Side-chain replacements in a minibinder against a DUF3168 protein

Target, a DUF3168 domain-containing protein or one domain of it: MAELIVPKPSVALAVQALIAGLPQTGLTGVFVSSKKPGTATGHRILPGKFIRVTRLNPGGMLNRVTDQAHLLFECWDDSGEGEKLANAARGVLRAASGQTIAGGFVRCAGDDNGPVEFPDPDVPSHDRYQFTVDLLISTN

Starting minibinder, 80 residues: DDEEEADNERFYKLWAKLNRDLVAELARRGRPGTLTRRVYHPRLSDSDGEDVMAYNYGNVTVTMIRKGDTVTATATLSPQ

The predicted pose of the binder on its target:
């Protein structure tokens, strides 16, 4: 009876929430990833708008079916719309409470700490804004 | 970390290939729908978590997730 049920990964859930919700805010052409799109791979043109999602807390499992994820969102923009992008992303994630996304039910999307501008010296062509969200995610 | 950088590069190259292939196939079908492809793609590094990228360009969305040694890419063409 005590079958292990592993909650859905929080970062993948958040990425899918953002890619589904951002167009409804009027923002398209946004690359969303757990990885920074890299000039380090050489010769790639950076997206004009991109968001990296990073999990900050290595633990956070409250029980077998519930995960409390503290997530960082870094939002880069090359057209002076970095704060707009970050606020749109923040709104999408705050609205996720009560929804099922990528097979995970979001029970709570807590308050955040941002957005705050924090320039990225490795990406001088873009502004960077960042914020955090605390998600409580359940499966089945 | 040189291993993590190399792993990211491999993941990005896989993204470019699967994105191109899936988008082209959706274009050939010419109707709303979803395509999924799974590929064996083990990590070079010891990182555990899932790697994920997604992009929306109009009514097509592509999402790619690596879990363990498997990458699953899903492309969706939505009604206009």
């Amino acid at each position: 009876m005590a079958e292990l049920i592993v909650p859905k990964p929080s970062v993948a859930l958040a990425v899918q929430a953002l890619i589904a919700g951002l167009p409804q805010t009027g923002l398209t052409g946004v690359f969303v990833s757990s990885k920074k799109p890299g000039t380090a791979t050489g010769h790639r043109i950076l997206p004009g708008k991109f968001i990296r999602v990073t999990r900050l807390n290595p633990g956070g499992m409250l029980n077998r079916v519930t995960d409390q994820a503290h997530l960082l969102f870094e939002c880069w923009d090359d057209s002076g719309e970095g704060e707009k992008l970050a606020n749109a992303a923040r709104g999408v994630l705050r609205a996720a409470s009560g929804q099922t996304i990528a097979g995970g039910f979001v029970r709570c999307a807590g308050d955040d700490n941002g957005p705050v501008e924090f320039p990225d010296p490795d990406v001088p062509s873009h502004d960077r804004y960042q914020f955090t969200v605390d998600l409580l995610i359940s499966t089945n | 970390d040189d291993e993590e950088e190399a792993d990211n590069e491999r993941f990005y190259k896989l993204w470019a290939k699967l994105n191109r292939d899936l988008v082209a196939e959706l274009a050939r079908r010419g109707r709303p729908g979803t395509l999924t492809r799974r590929v064996y793609h083990p990590r070079l590094s010891d990182s555990d978590g899932e790697d994920v990228m997604a992009y929306n360009y109009g009514n097509v969305t592509v999402t790619m997730i690596r879990k363990g040694d498997t990458v699953t890419a899903t492309a969706t063409l939505s009604p206009q």

The site on the target includes a helical face (V11, A12, V15, Q16, I19, P23), a strand (F31 to S33) and nearby loops, one of which carries K35. The binder's second strand pairs with the target strand through backbone hydrogen bonds. Its first helix lies against target F31 and K35, and its third strand reaches the helical face.

All structures and binding effects here are computed rather than measured, and they may be mistaken. Each variant is built on and compared with the best design so far, called the template.

1. W15M with M53A gives a poorer predicted binder. In the template, binder W15 on the first helix and M53 on the second strand both rest against target F31, and M53 also touches S33. The variant has no reliable bound arrangement. Shrinking both side chains may leave F31 too exposed, but their effects cannot be separated here.

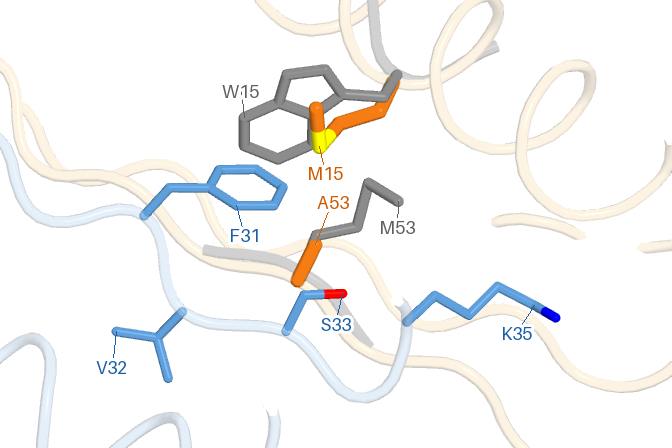
W15M and M53A beside target F31, V32, S33 and K35, with old side chains gray, new ones orange and target residues blue. In every panel, a dashed line is a polar contact in that particular model; the text goes by what most predictions agree on, which may be fewer bonds.

2. With D51H and A54V, the modelled interaction gets much weaker. Both sit on the binder's pairing strand, where D51 forms a salt bridge with target K35, while A54 meets I19 and shares a backbone hydrogen bond with V32. Lost charge or added bulk could be responsible, though the variant's placement is too uncertain to tell.

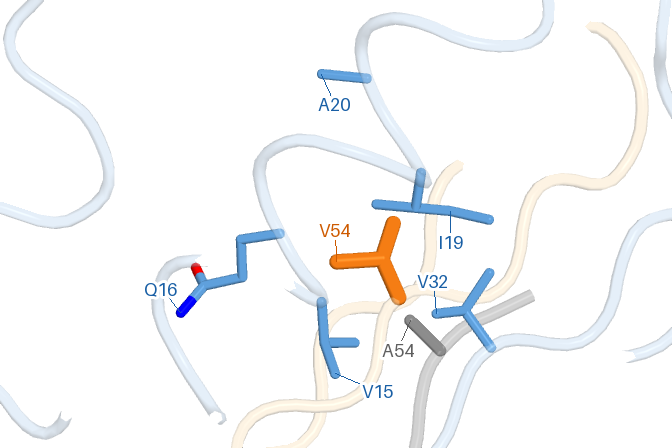
A54V laid onto the template's pose, near target V15, I19 and V32.

3. M53A plus N56V is predicted to diminish binding sharply. Binder N56, farther along the same strand, normally lies against target I19 and P23 and bonds to the backbone of G29. Branched valine may fit poorly there, but no dependable complex emerges, and position 53 changes too.

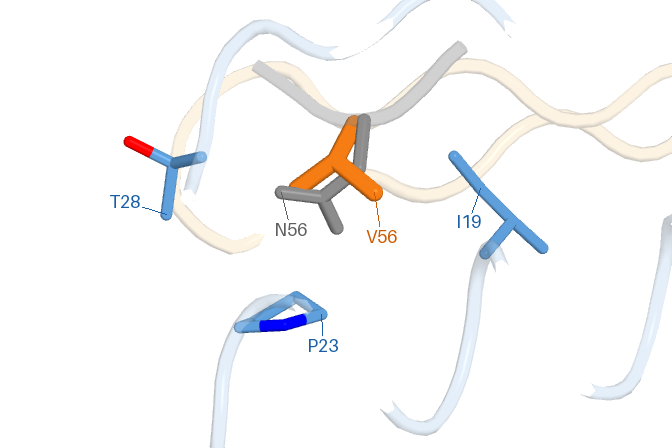
N56V overlaid on the template's pose, with target I19, P23 and T28.

4. A54T alone is far inferior by the score. The binder can no longer be placed with confidence. Alanine's methyl group sits against target I19 just where the two backbones pair, so a plausible reading is that threonine's extra bulk holds the strands apart.

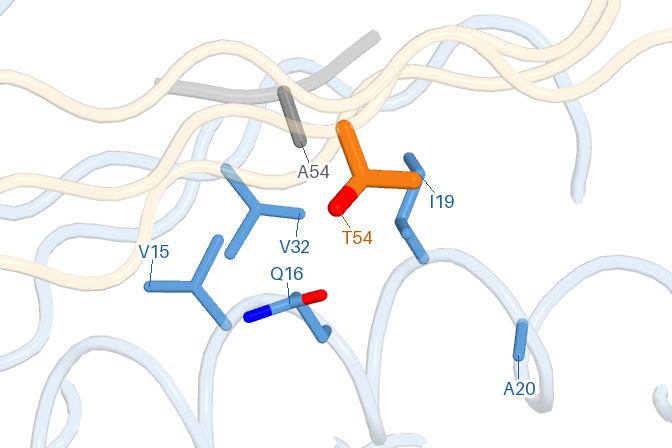
A54T set onto the template's pose, among target V15, Q16, I19 and V32.

5. E5V leaves predicted binding about the same, and the template stays. Binder E5, early in the first helix, has no lasting contact with the target, and valine only grazes A40. This peripheral position seems to contribute little with either side chain.

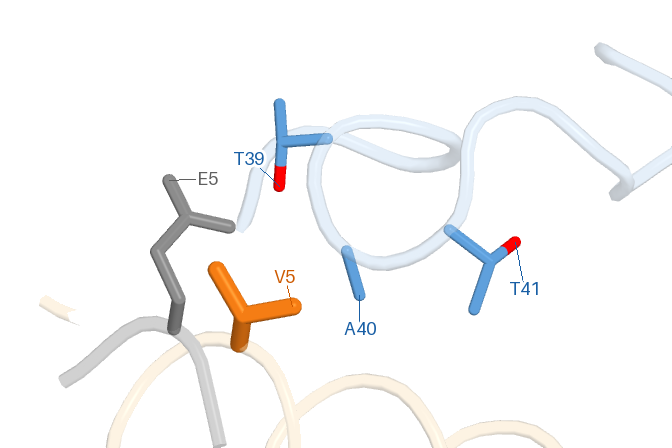
E5V near target T39, A40 and T41.

6. N8Q and F11P together weaken the modelled interaction. Binder N8 and F11 both lean on target K35 from the first helix, and N8 also hydrogen-bonds to it. The variant's contacts are uncertain. Proline removes the aromatic ring and tends to disrupt helices, while the longer glutamine may misplace the hydrogen bond.

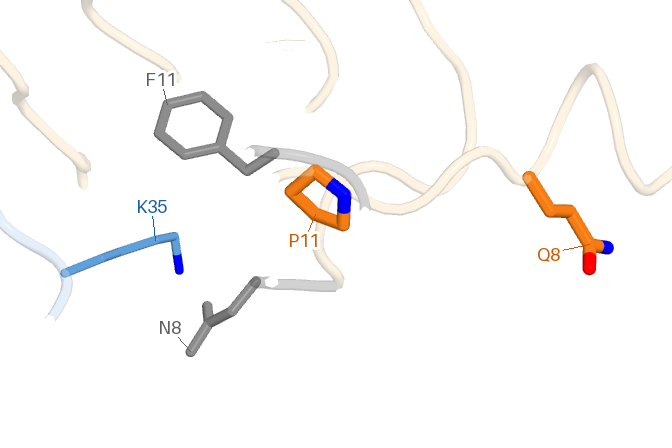
N8Q and F11P laid onto the template's pose beside target K35.

7. A54E makes a much poorer predicted binder. No trustworthy bound structure results. Glutamate would bring both length and charge against the hydrophobic target I19, and together with the threonine result this suggests that binder position 54 has little spare room.

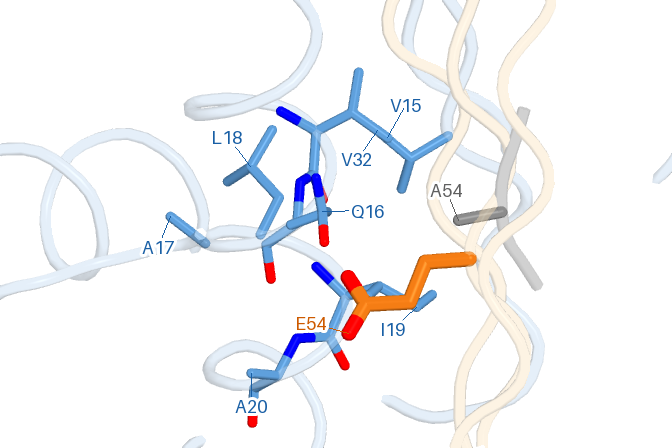
A54E superimposed on the template's pose, near target V15, I19 and V32.

8. Combining W15F with A54Y is predicted to diminish binding greatly. Phenylalanine offers target F31 a smaller ring, and tyrosine puts a large one where a methyl group met I19. The binder finds no convincing position. Crowding at 54 would fit the earlier variants, although W15F may contribute.

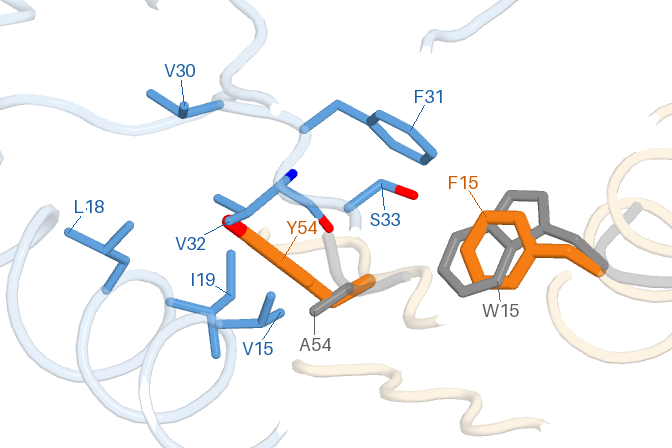
W15F and A54Y on the template's pose, with target V15, I19, F31 and V32.

9. The pair E9G and R66D is far inferior by the score. Binder E9 only brushes target A40 and T41, while R66, on the third strand, sits near the like-charged K35. Reversing that charge looks helpful on paper, so these contacts do not explain the loss, and the variant has no reliable placement. Glycine may destabilize the first helix.

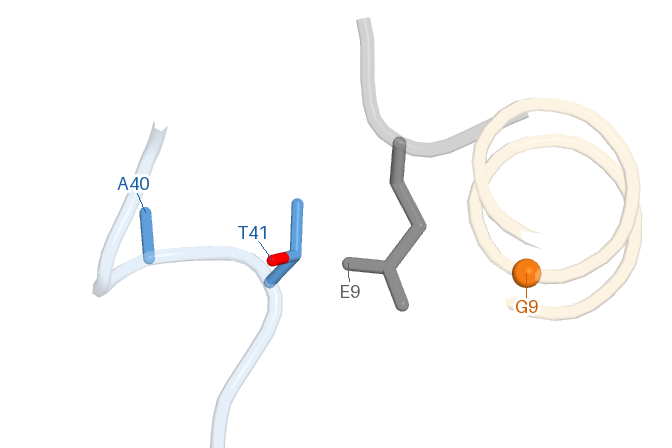
E9G laid onto the template's pose near target A40 and T41.

10. With K13E and M53A, the modelled interaction gets much stronger, and this variant becomes the template. Binder position 13, in the first helix, makes no steady target contact before or after. A53 keeps the contact with target F31 but releases S33, which now hydrogen-bonds to binder Y12. The backbone bond from binder N56 to target G29 is lost. A smaller residue at 53 may let the helix settle better, though this pair alone cannot assign the credit.

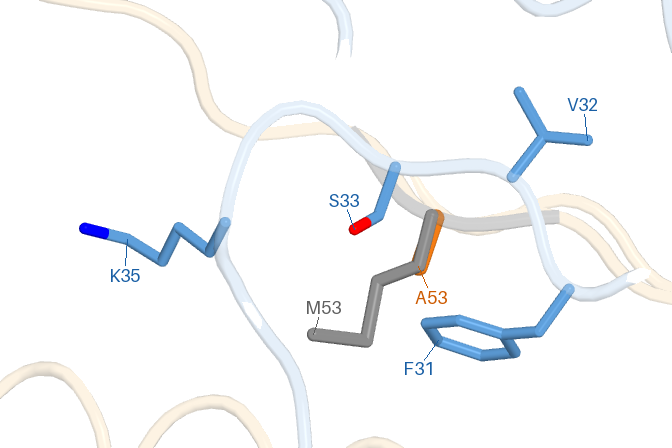
M53A beside target F31, V32, S33 and K35.

11. D51E with A53F yields a far poorer predicted binder. Glutamate keeps the charge that binder D51 offers target K35 but extends its reach, and phenylalanine puts bulk back beside F31. Either could disturb the strand pairing, and there is no dependable complex to show which.

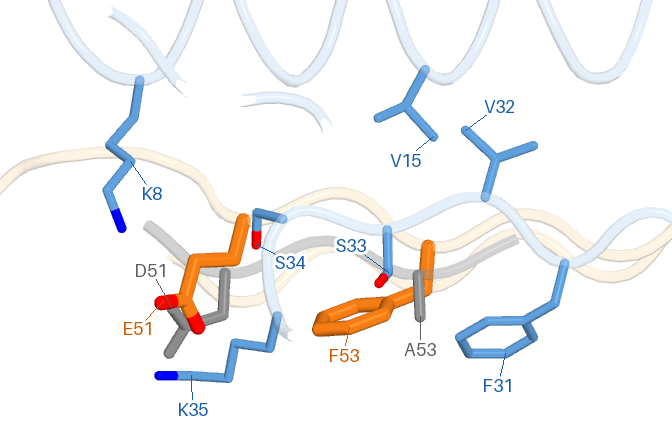
D51E and A53F overlaid on the template's pose, near target F31, S33 and K35.

12. Y57A plus T63I is predicted to boost binding, and both replacements join the template. On the binder's third strand, T63 touched target Q16, whereas I63 meets I19, a natural hydrophobic partner. Position 57, on the second strand, has no steady target contact either way, but its neighbor N56 regains the backbone bond to G29. Either replacement could account for the gain.

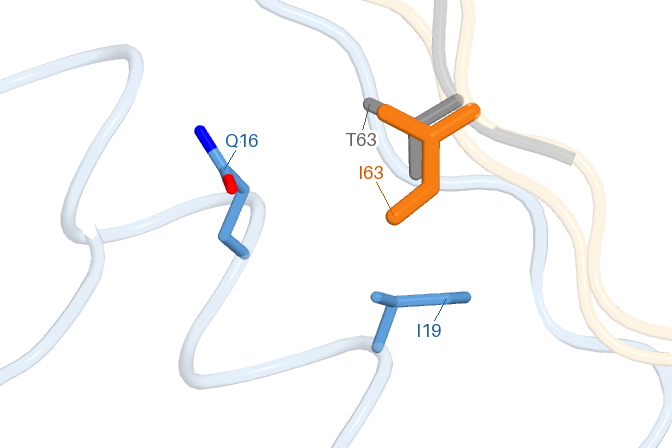
T63I with target Q16 and I19.

13. Y12L together with N56P is inferior by the score. Binder Y12 lay against target F31 and K35 and hydrogen-bonded to S33 and the backbone of K35 and K36. Leucine keeps only the packing against K35. P56 still touches target I19 but loses P23 and the bond to G29, as might be expected of a residue with no backbone NH. New contacts from binder E50 to target S10 and V11 evidently do not compensate.

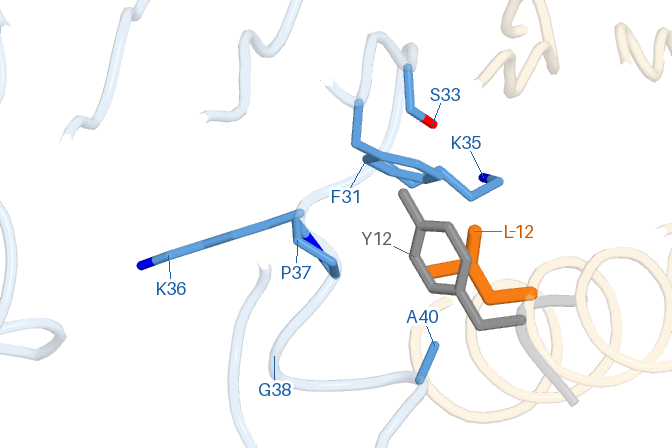
Y12L near target F31, S33, K35, K36 and A40.

14. Y12L by itself gives a better predicted binder and is carried forward. Leucine again rests on target K35 and gives up tyrosine's hydrogen bonds, so the contacts do not readily explain the gain. The comparison does point to N56P as the harmful replacement in the previous variant.

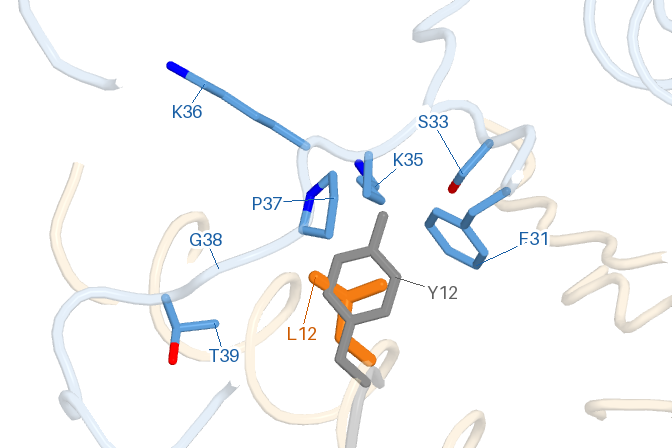
Y12L beside target F31, S33, K35, K36 and T39.

15. Under A53M, the modelled interaction gets much weaker. Methionine again reaches target S33 as well as F31, but binder L12 loses its hold on K35. The longer side chain may wedge the helix away from the target loop. This isolated replacement supports M53A as a source of the gain in variant 10.

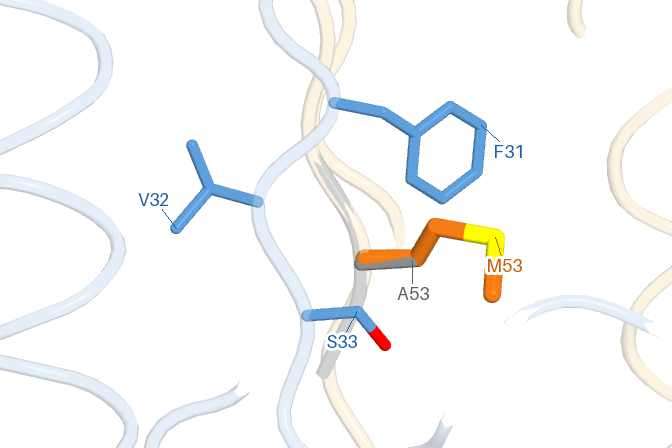
A53M with target F31, V32 and S33.

16. N8D combined with A53M is predicted to diminish binding steeply. Binder D8 trades a hydrogen bond for a salt bridge with target K35, and M53 touches F31, S33 and K35. Once more binder L12 parts from K35, and the new charge pair does not appear to offset the cost of methionine.

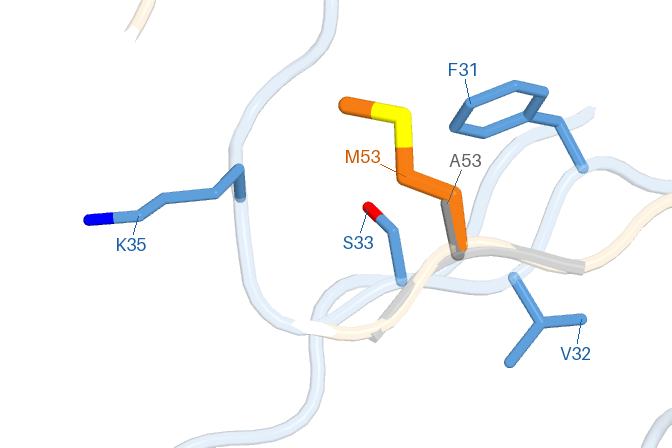
A53M among target F31, V32, S33 and K35.

The best design is variant 14, which carries Y12L, K13E, M53A, Y57A and T63I and is a far better predicted binder than the start. In its confidently modelled interface, binder E13 forms a salt bridge with target R44, and I63 lies against Q16 rather than I19, so these contacts vary between models.

Final sequence: DDEEEADNERFLELWAKLNRDLVAELARRGRPGTLTRRVYHPRLSDSDGEDVAAYNAGNVTVIMIRKGDTVTATATLSPQ

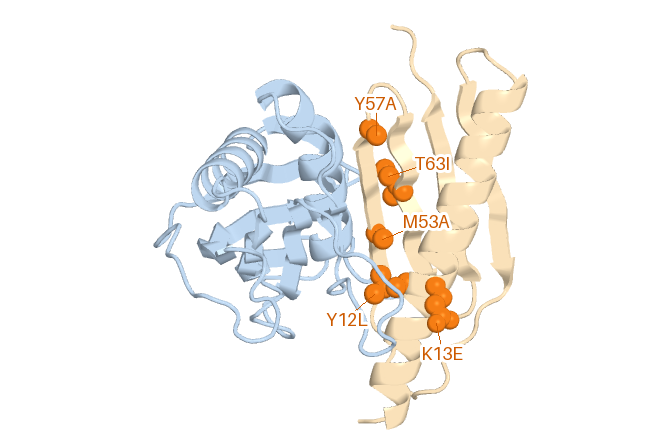
The whole final complex, with the target pale blue, the binder pale orange and side chains that differ from the start as orange spheres.

Against this target, the predictions favor a binder strand whose backbone pairs closely at V52, A54 and N56, with V52 also packing against target A12 and V15. Alanine is preferred at binder positions 53 and 54, facing target F31 and I19. Around target K35, the favored arrangement has an acidic D51, a hydrogen-bonding N8 and the hydrophobic F11 and L12, with leucine preferred to tyrosine at 12. The binder's aromatic W15 and Y55 cover target F31, and T61 and I63 meet the target helix, though none of these is tested alone.

The predictions argue against larger side chains at binder positions 53 and 54 and against proline at 56. With less certainty, since the replacements come in pairs, they also disfavor altering D51 or putting proline or glycine in the first helix. Extra contacts alone are a poor guide here: methionine at 53 touches more of the target than alanine does, yet is predicted to bind much more weakly.